Student: How does a nanobody grip a site made of a proline- and glycine-rich loop, with few side chains to hydrogen-bond to, beside a helix bearing opposite charges? The target is a DUF2470 domain-containing protein.

Target sequence: MPHIFESDVVAAILRHMNVDHADDNFLIARAFATASDLKITDAVMTDLDGHSGVWQITRAGIPEELRVPWPGGPIDERAAVRREIVALYDVACEKLGIEPRPH

Starting nanobody: QVQLVESGGGSVQAGGSLRLSCAASGSISSLGSKAWFRQAPGKGREGVAVISNGKTYADAVKGRFTISQDNAKNTLYLQMNSLKPEDTAMYYCAASSIKLSGSYGYSEALMVYWGQGTQVTVSS

This is the structural model for those sequences.
């Protein structure tokens, strides 16, 4: 069973990702979403647990869910979430052929 | 980027052995995760073995398969012993620059570089 973080912890992380790192959400969506002729026009982080992060992406006005496992595997601490998001960003950049920014 | 090419597949009787090789175009030691996946006819692709912070194996192959690498030759290996008909599949080499957890399972989505695959067929 995945670890379930406190709701205020999840909300804070989602706010940080959606306000301060919206471009990272878009990169992750481009890297991991199923291939399609329809372009992704929006990507927001909507949830997370100890196993994965969850994004809602939009194509042609239609939302779909994208669940991506943490690269380092199961986590149960808030600090590990940042580490895993950074790692996921790095994988996304590598998939897209983009030089990642320094962390 | 990194190119991966598998070899060593073939047909073998049950109980036999094969060694698969995966040649990398760049330094294999710089890749944080290296893995073998397989896909049987009509099934999804599944992880078989991974080298990251250590070696991890799928339950179905533990004790029979061994993953290893030779940094001087930039080659990843899968030694397959005591082969069974259910091991019949297309075998793929995969890698990522970052270390991925083998203990959580192999995530196909997190692998970046893929080979074209080599067929392994195990007959009764």
């Amino acid at each position: 069973m995945p670890h379930i973080f406190e709701s205020d912890v999840v909300a804070a992380i989602l706010r940080h990702m959606n306000v301060d790192h919206a471009d990272d959400n878009f990169l992750i969506a481009r890297a991991f979403a199923t291939a399609s002729d329809l372009k992704i026009t929006d990507a927001v982080m909507t949830d997370l647990d100890g196993h994965s992060g969850v994004w809602q992406i939009t194509r042609a006005g239609i939302p779909e869910e994208l669940r991506v496992p943490w690269p380092g595997g199961p986590i149960d601490e808030r600090a590990a979430v940042r580490r895993e998001i950074v790692a996921l960003y790095d994988v996304a950049c590598e998939k897209l052929g983009i030089e990642p920014r320094p962390h | 980027q990194v190119q991966l090419v598998e070899s060593g597949g073939g047909s073998v009787q049950a109980g036999g052995s094969l060694r698969l090789s995966c040649a990398a175009s760049g330094s294999i030691s710089s890749l944080g995760s290296k893995a073998w996946f397989r896909q049987a006819p009509g099934k999804g692709r599944e992880g078989v073995a991974v080298i990251s912070n250590g070696k991890t194996y799928a339950d179905a192959v533990k004790g029979r398969f061994t993953i290893s690498q030779d940094n001087a030759k930039n080659t990843l290996y899968l030694q397959m012993n005591s082969l069974k008909p259910e091991d019949t599949a297309m075998y793929y080499c995969a890698a990522s620059s970052i270390k991925l957890s083998g203990s959580y399972g192999y995530s196909e989505a997190l692998m970046v570089y893929w080979g074209q695959g080599t067929q392994v067929t195990v007959s009764s």

Tutor: Such a site offers nonpolar rings, exposed backbone and charged side chains. All structures and binding effects here are a model's estimates, not measurements. Numbering runs sequentially along each chain, without an antibody scheme.

The binder uses its CDR3 loop. Its I98, L100 and L110 gather around target P71, while S101 hydrogen-bonds to that proline, backbone to backbone. Binder Y104 lies along the target loop and bonds to target H51. On the target helix, E94 accepts hydrogen bonds from binder S97 and Y113, and K95 bonds to the backbone of binder A109 and M111.

Student: What's the verdict on S107→H/A109→G/L110→F in the binder?

Tutor: Unfavourable, with weaker predicted binding. Originally S107 grazes target P69, A109 bonds to target K95, and L110 nestles against target F32, P69 and P71. The variant cannot be placed reliably, so its contacts are unknown and no single substitution takes the blame.

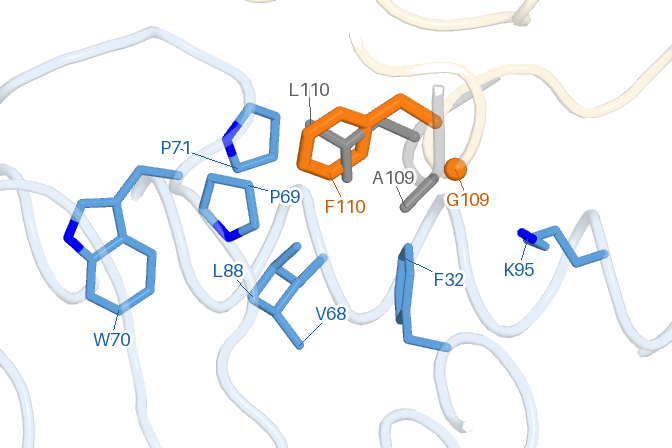
L110→F and A109→G near target F32, P69, P71 and K95, with old side chains gray, new ones orange and target residues blue. Throughout, dashed lines are the polar contacts of just the one model drawn; a bond that most other predictions lack is treated as absent in the text.

Student: Which direction does binding move with S97→Q/L100→V/G102→L?

Tutor: Sharply downward, in the prediction. These alter a hydrogen-bond partner of target E94, a leucine against target P71 and a glycine with no lasting contact. No dependable pose emerges to show which matters.

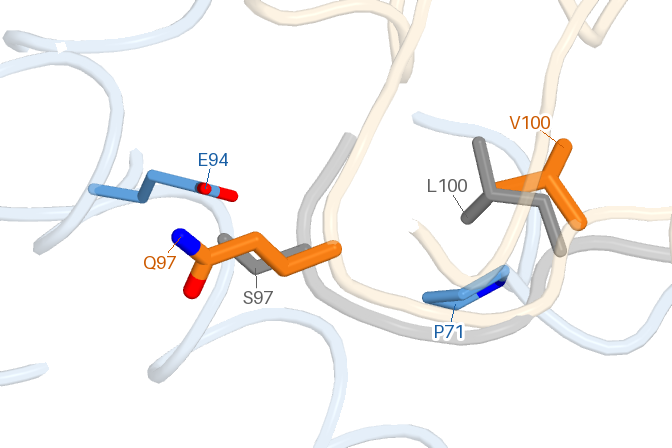
S97→Q and L100→V with target P71 and E94.

Student: Should I expect A109→G alone to leave binding intact, or change it?

Tutor: Expect a change for the worse. The backbone bond to target K95 survives, but neighbouring binder L110 loses touch with target P69. Glycine's flexibility may loosen the stretch that positions this leucine.

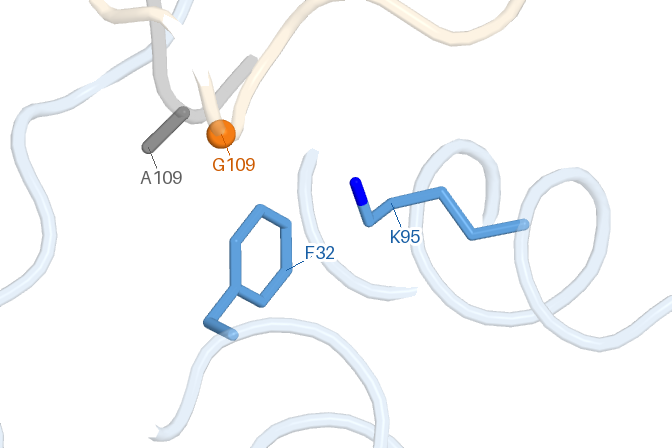
A109→G with target F32 and K95.

Student: Does S107→H alone reduce the binder's hold?

Tutor: Yes, the predicted hold is greatly reduced. Serine only brushes target P69, and with histidine the binding mode becomes uncertain. So slight an original contact doesn't explain the loss.

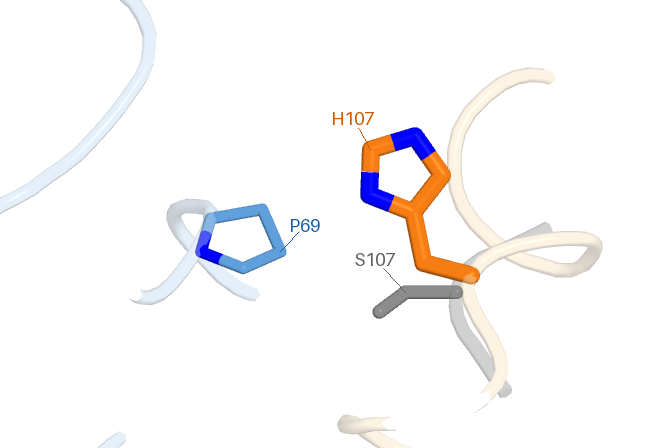
S107→H beside target P69.

Student: What's the binding outcome of S107→D?

Tutor: No meaningful shift is predicted. Aspartate forms a salt bridge with target K95, and the binder repositions. Binder N53 gains a bond to the backbone of target G72, while binder I98 and Y104 reach target D90 and F32, respectively. However, the binder's S97, L100 and Y104 lose their respective contacts with target E94, P71 and H51. Gains and losses seem to cancel, and the starting design remains the current lead.

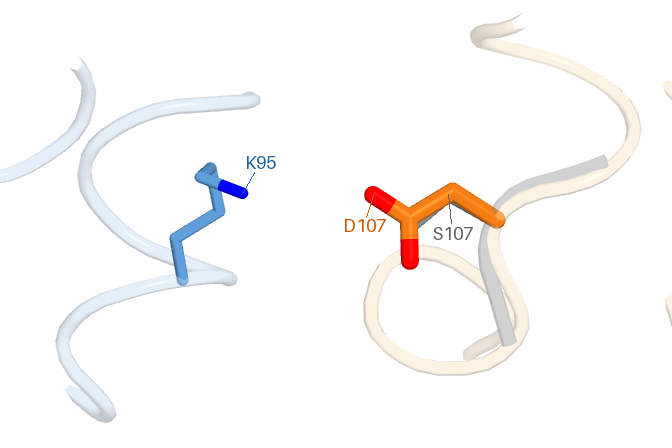
S107→D with target K95, the old binder laid onto the new pose.

Student: What is the expected outcome of Y104→L/V112→I/Y113→W?

Tutor: Probably much diminished binding. Y104 covers target H51, P69, G73 and P74, V112 leans on target E94 and K95, and Y113 bonds to E94. Both tyrosine hydroxyls disappear, which could matter, but the new arrangement is too uncertain to read.

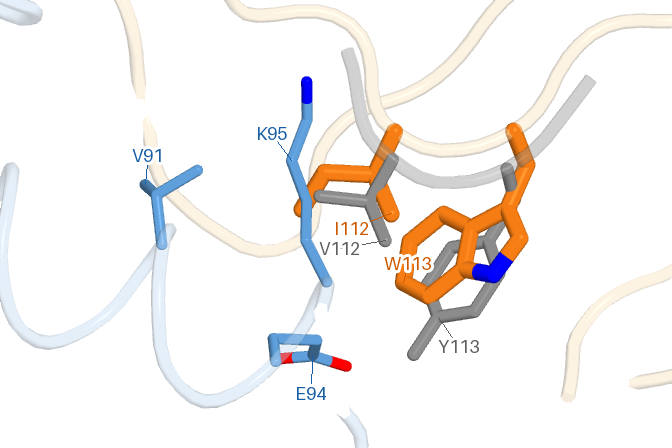
V112→I and Y113→W with target V91, E94 and K95.

Student: What's the verdict on S96→G/L100→F/Y104→P?

Tutor: Strongly unfavourable, with no trustworthy placement in the model. S96 hardly meets target E94, and L100 rests against target P71. Proline at 104 removes the aromatic ring from the target loop and constrains the binder's backbone, a plausible cause, though not an isolated one.

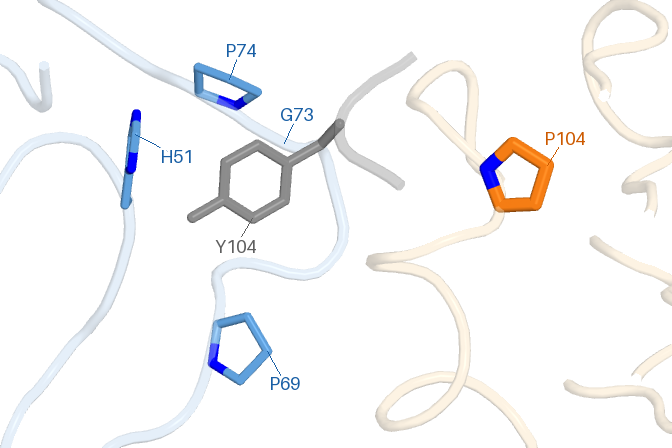
Y104→P with target H51, P69, G73 and P74, the variant laid onto the earlier design's pose.

Student: Which way does binding move with S97→A?

Tutor: Steeply downward, by prediction, and the pose becomes doubtful. Alanine lacks the hydroxyl that bonds to target E94, suggesting that this bond helps anchor the starting design.

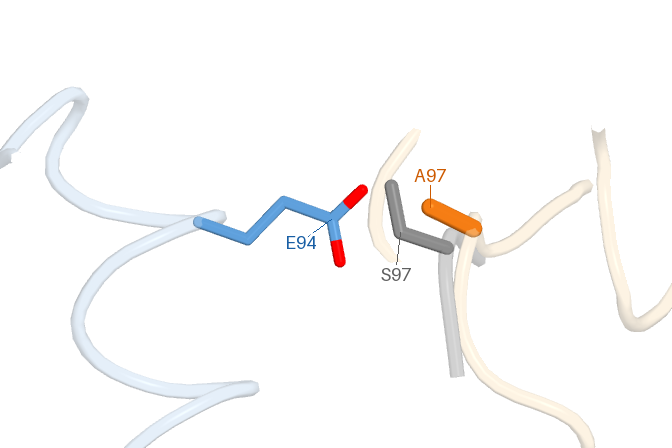
S97→A beside target E94.

Student: Should I expect S107→Y to leave binding intact?

Tutor: Yes, expect it to stay about the same. Tyrosine makes fuller contact with target P69 than serine does, but binder L110 loses P69 and binder Y104 stops resting against target H51. This looks like an exchange of contacts. It also means that size alone cannot explain the histidine result.

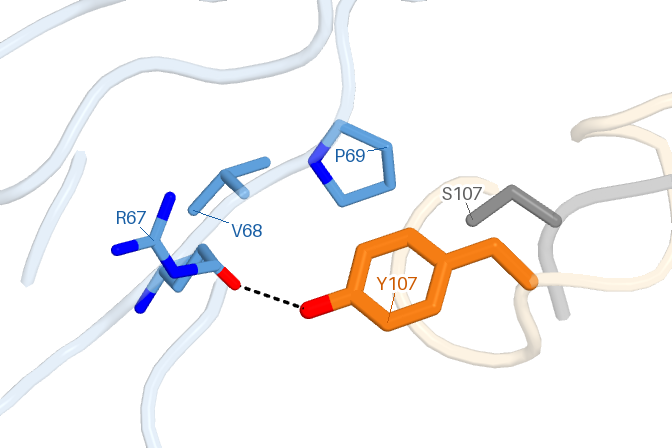
S107→Y with target R67, V68 and P69.

Student: Does S96→P/L100→R/Y113→F weaken the hold?

Tutor: Yes, the modelled hold is far weaker, with no clear binding mode. Proline stiffens a position at the edge of the interface, arginine puts charge where leucine meets target P71, and phenylalanine cannot make tyrosine's bond to target E94. Any of these might contribute.

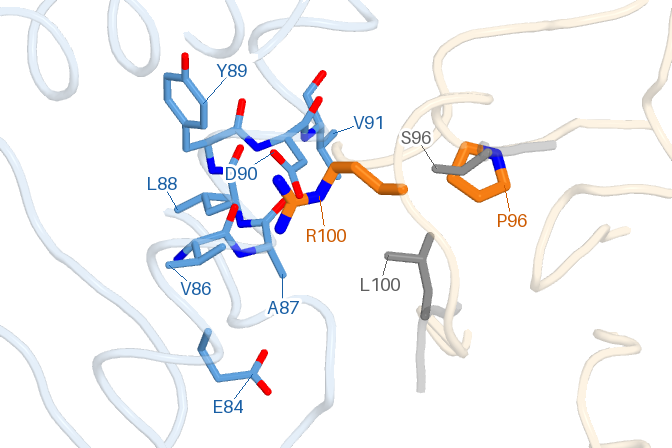
L100→R and S96→P near target A87, D90 and V91, the variant laid onto the earlier design's pose.

Student: What's the outcome of S97→R/L100→V/L110→M?

Tutor: No real shift in predicted binding. Arginine replaces serine's hydrogen bond with a salt bridge to target E94, and valine still meets target P71. Flexible methionine keeps leucine's contacts and reaches target L88 and V91, while binder Y104 loses its packing with target H51. The combination is tolerated, but the starting design is still the current lead.

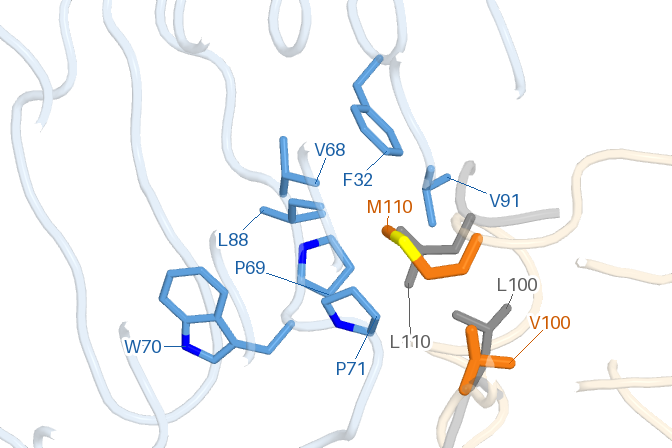
L110→M and L100→V with target F32, P69, P71, L88 and V91.

Student: What do you expect from S96→G/S97→G/S107→H?

Tutor: Probably far poorer binding, and the model settles on no reliable pose. The design gives up the hydroxyl that bonds to target E94, may loosen the loop with consecutive glycines, and includes a histidine that is damaging alone.

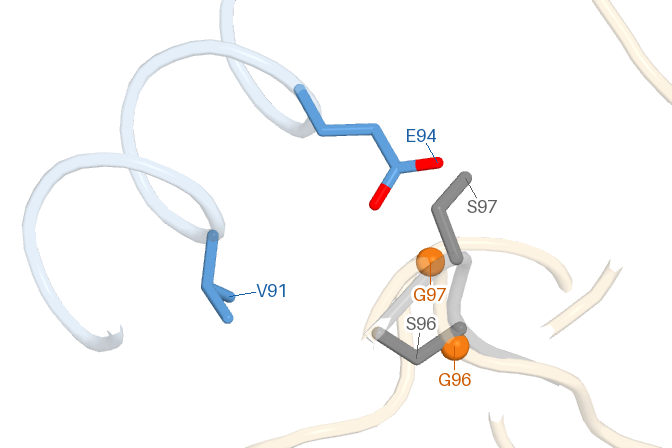
S97→G and S96→G with target V91 and E94, the variant laid onto the earlier design's pose.

Student: And the verdict on S101→M?

Tutor: Unfavourable, with weaker computed binding. Serine sits against target G72 while its backbone bonds to target P71. Methionine's placement is uncertain, but a long side chain might hinder that close approach.

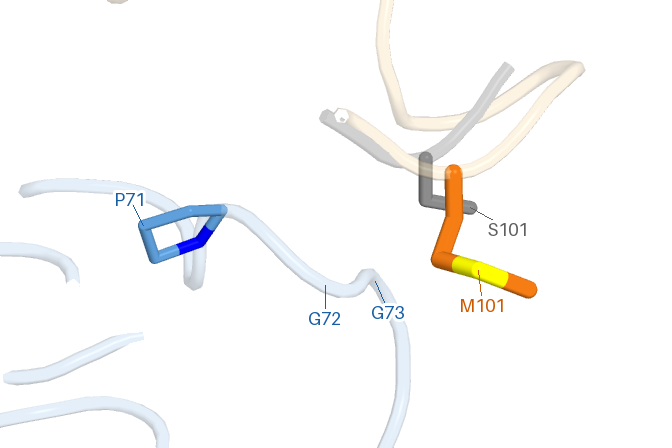
S101→M with target P71, G72 and G73.

Student: Which direction does binding take with S96→G/S97→A/Y104→W?

Tutor: Upward, in the prediction, making this the current lead. Tryptophan gives up tyrosine's bond to target H51 but keeps its packing partners, adds target P71 and hydrogen-bonds to the backbone of target W70. A broad indole with an NH donor suits a loop of prolines and exposed carbonyls. G96, like serine, only skims target E94, while A97 bonds to E94 through its backbone. Since S97→A alone is harmful, its companions apparently compensate, though their shares can't be separated.

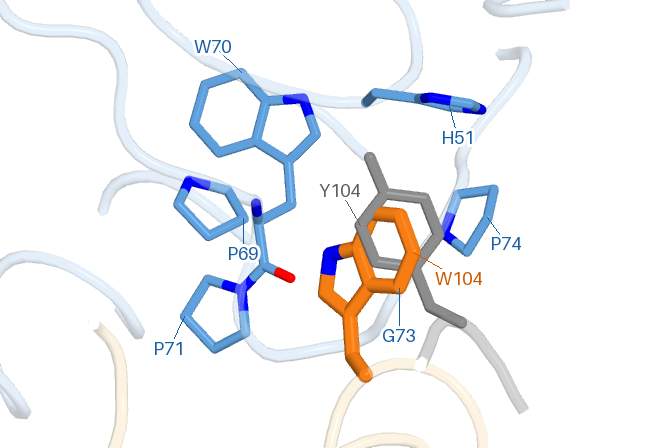
Y104→W with target H51, P69, W70, P71, G73 and P74.

Student: Should I expect restoring serine, A97→S, to change binding?

Tutor: Yes, expect a change for the better. The backbone bond to target E94 stays, and the hydroxyl adds its own. This fits the earlier cost of alanine here: a combination can improve while carrying an unhelpful substitution. The current lead now keeps G96 and W104, with serine back at 97.

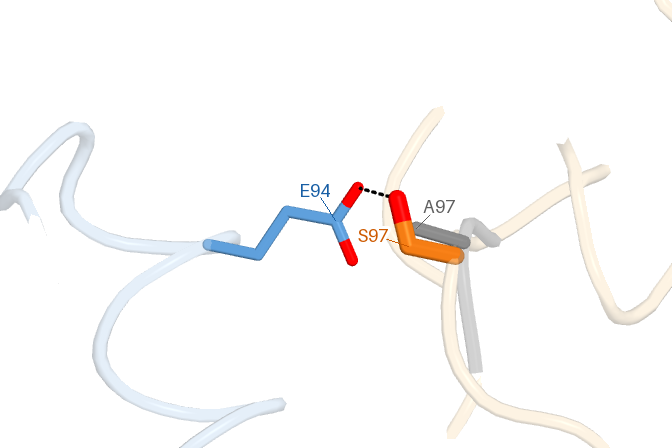
A97→S beside target E94.

Student: Does L110→F reduce the hold of this design?

Tutor: Yes, the predicted hold falls greatly. Phenylalanine keeps target F32, P69 and P71 and adds V68 and L88, while binder I98 trades target D90 for P71. But the backbone bonds from binder S97 to target E94 and binder M111 to target K95 both vanish. The rigid ring may wedge the loop away from the helix, so that extra packing costs hydrogen bonds.

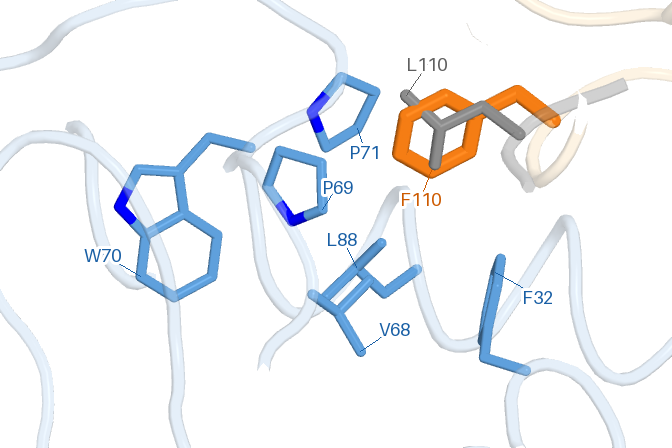
L110→F with target F32, V68, P69, W70, P71 and L88.

Student: What's the binding outcome of L100→I?

Tutor: A predicted improvement, and it becomes the current lead. Isoleucine has less contact with target P71 than leucine does, but binder I98 now meets P71 and leaves target D90. The changed branching may let I98 settle against a more suitable, nonpolar partner.

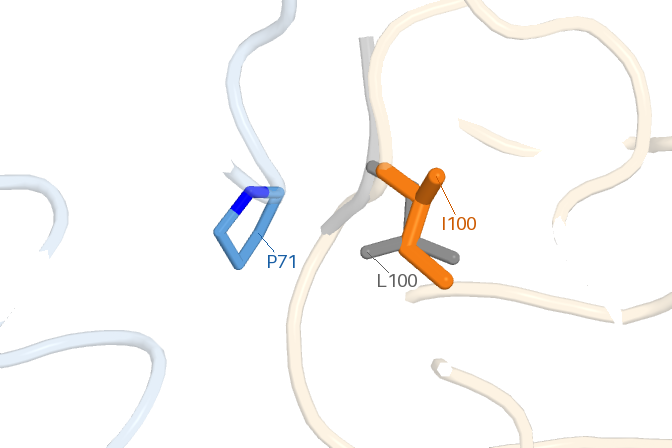
L100→I beside target P71.

Student: Which design is best overall?

Tutor: This last one, carrying S96→G/L100→I/Y104→W. It is predicted to bind far better than the start, with a confidently modelled interface.

Final nanobody: QVQLVESGGGSVQAGGSLRLSCAASGSISSLGSKAWFRQAPGKGREGVAVISNGKTYADAVKGRFTISQDNAKNTLYLQMNSLKPEDTAMYYCAAGSIKISGSWGYSEALMVYWGQGTQVTVSS

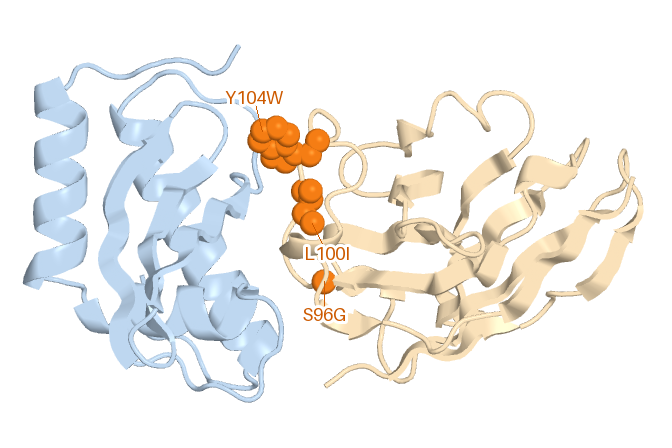
The final complex, target pale blue and binder pale orange, with side chains that differ from the start as orange spheres.

Student: So what does this target want from a binder?

Tutor: The predictions favor nonpolar cover for its proline-rich loop, secured by hydrogen bonds to both loop and helix. At binder 104 they favor a broad aromatic donor, tryptophan, although its gain comes alongside G96. Around target P71 they favor aliphatic side chains: I98, I100 and L110. On the helix they favor serine at binder 97 bonding to target E94, with binder Y113 also engaging E94 and the backbone of binder A109 and M111 holding target K95.

They disfavor alanine in place of serine at binder 97, methionine at 101, histidine at 107, glycine at 109 and phenylalanine at 110. Added salt bridges or packing bring no predicted gain in the designs that surrender established hydrogen bonds for them.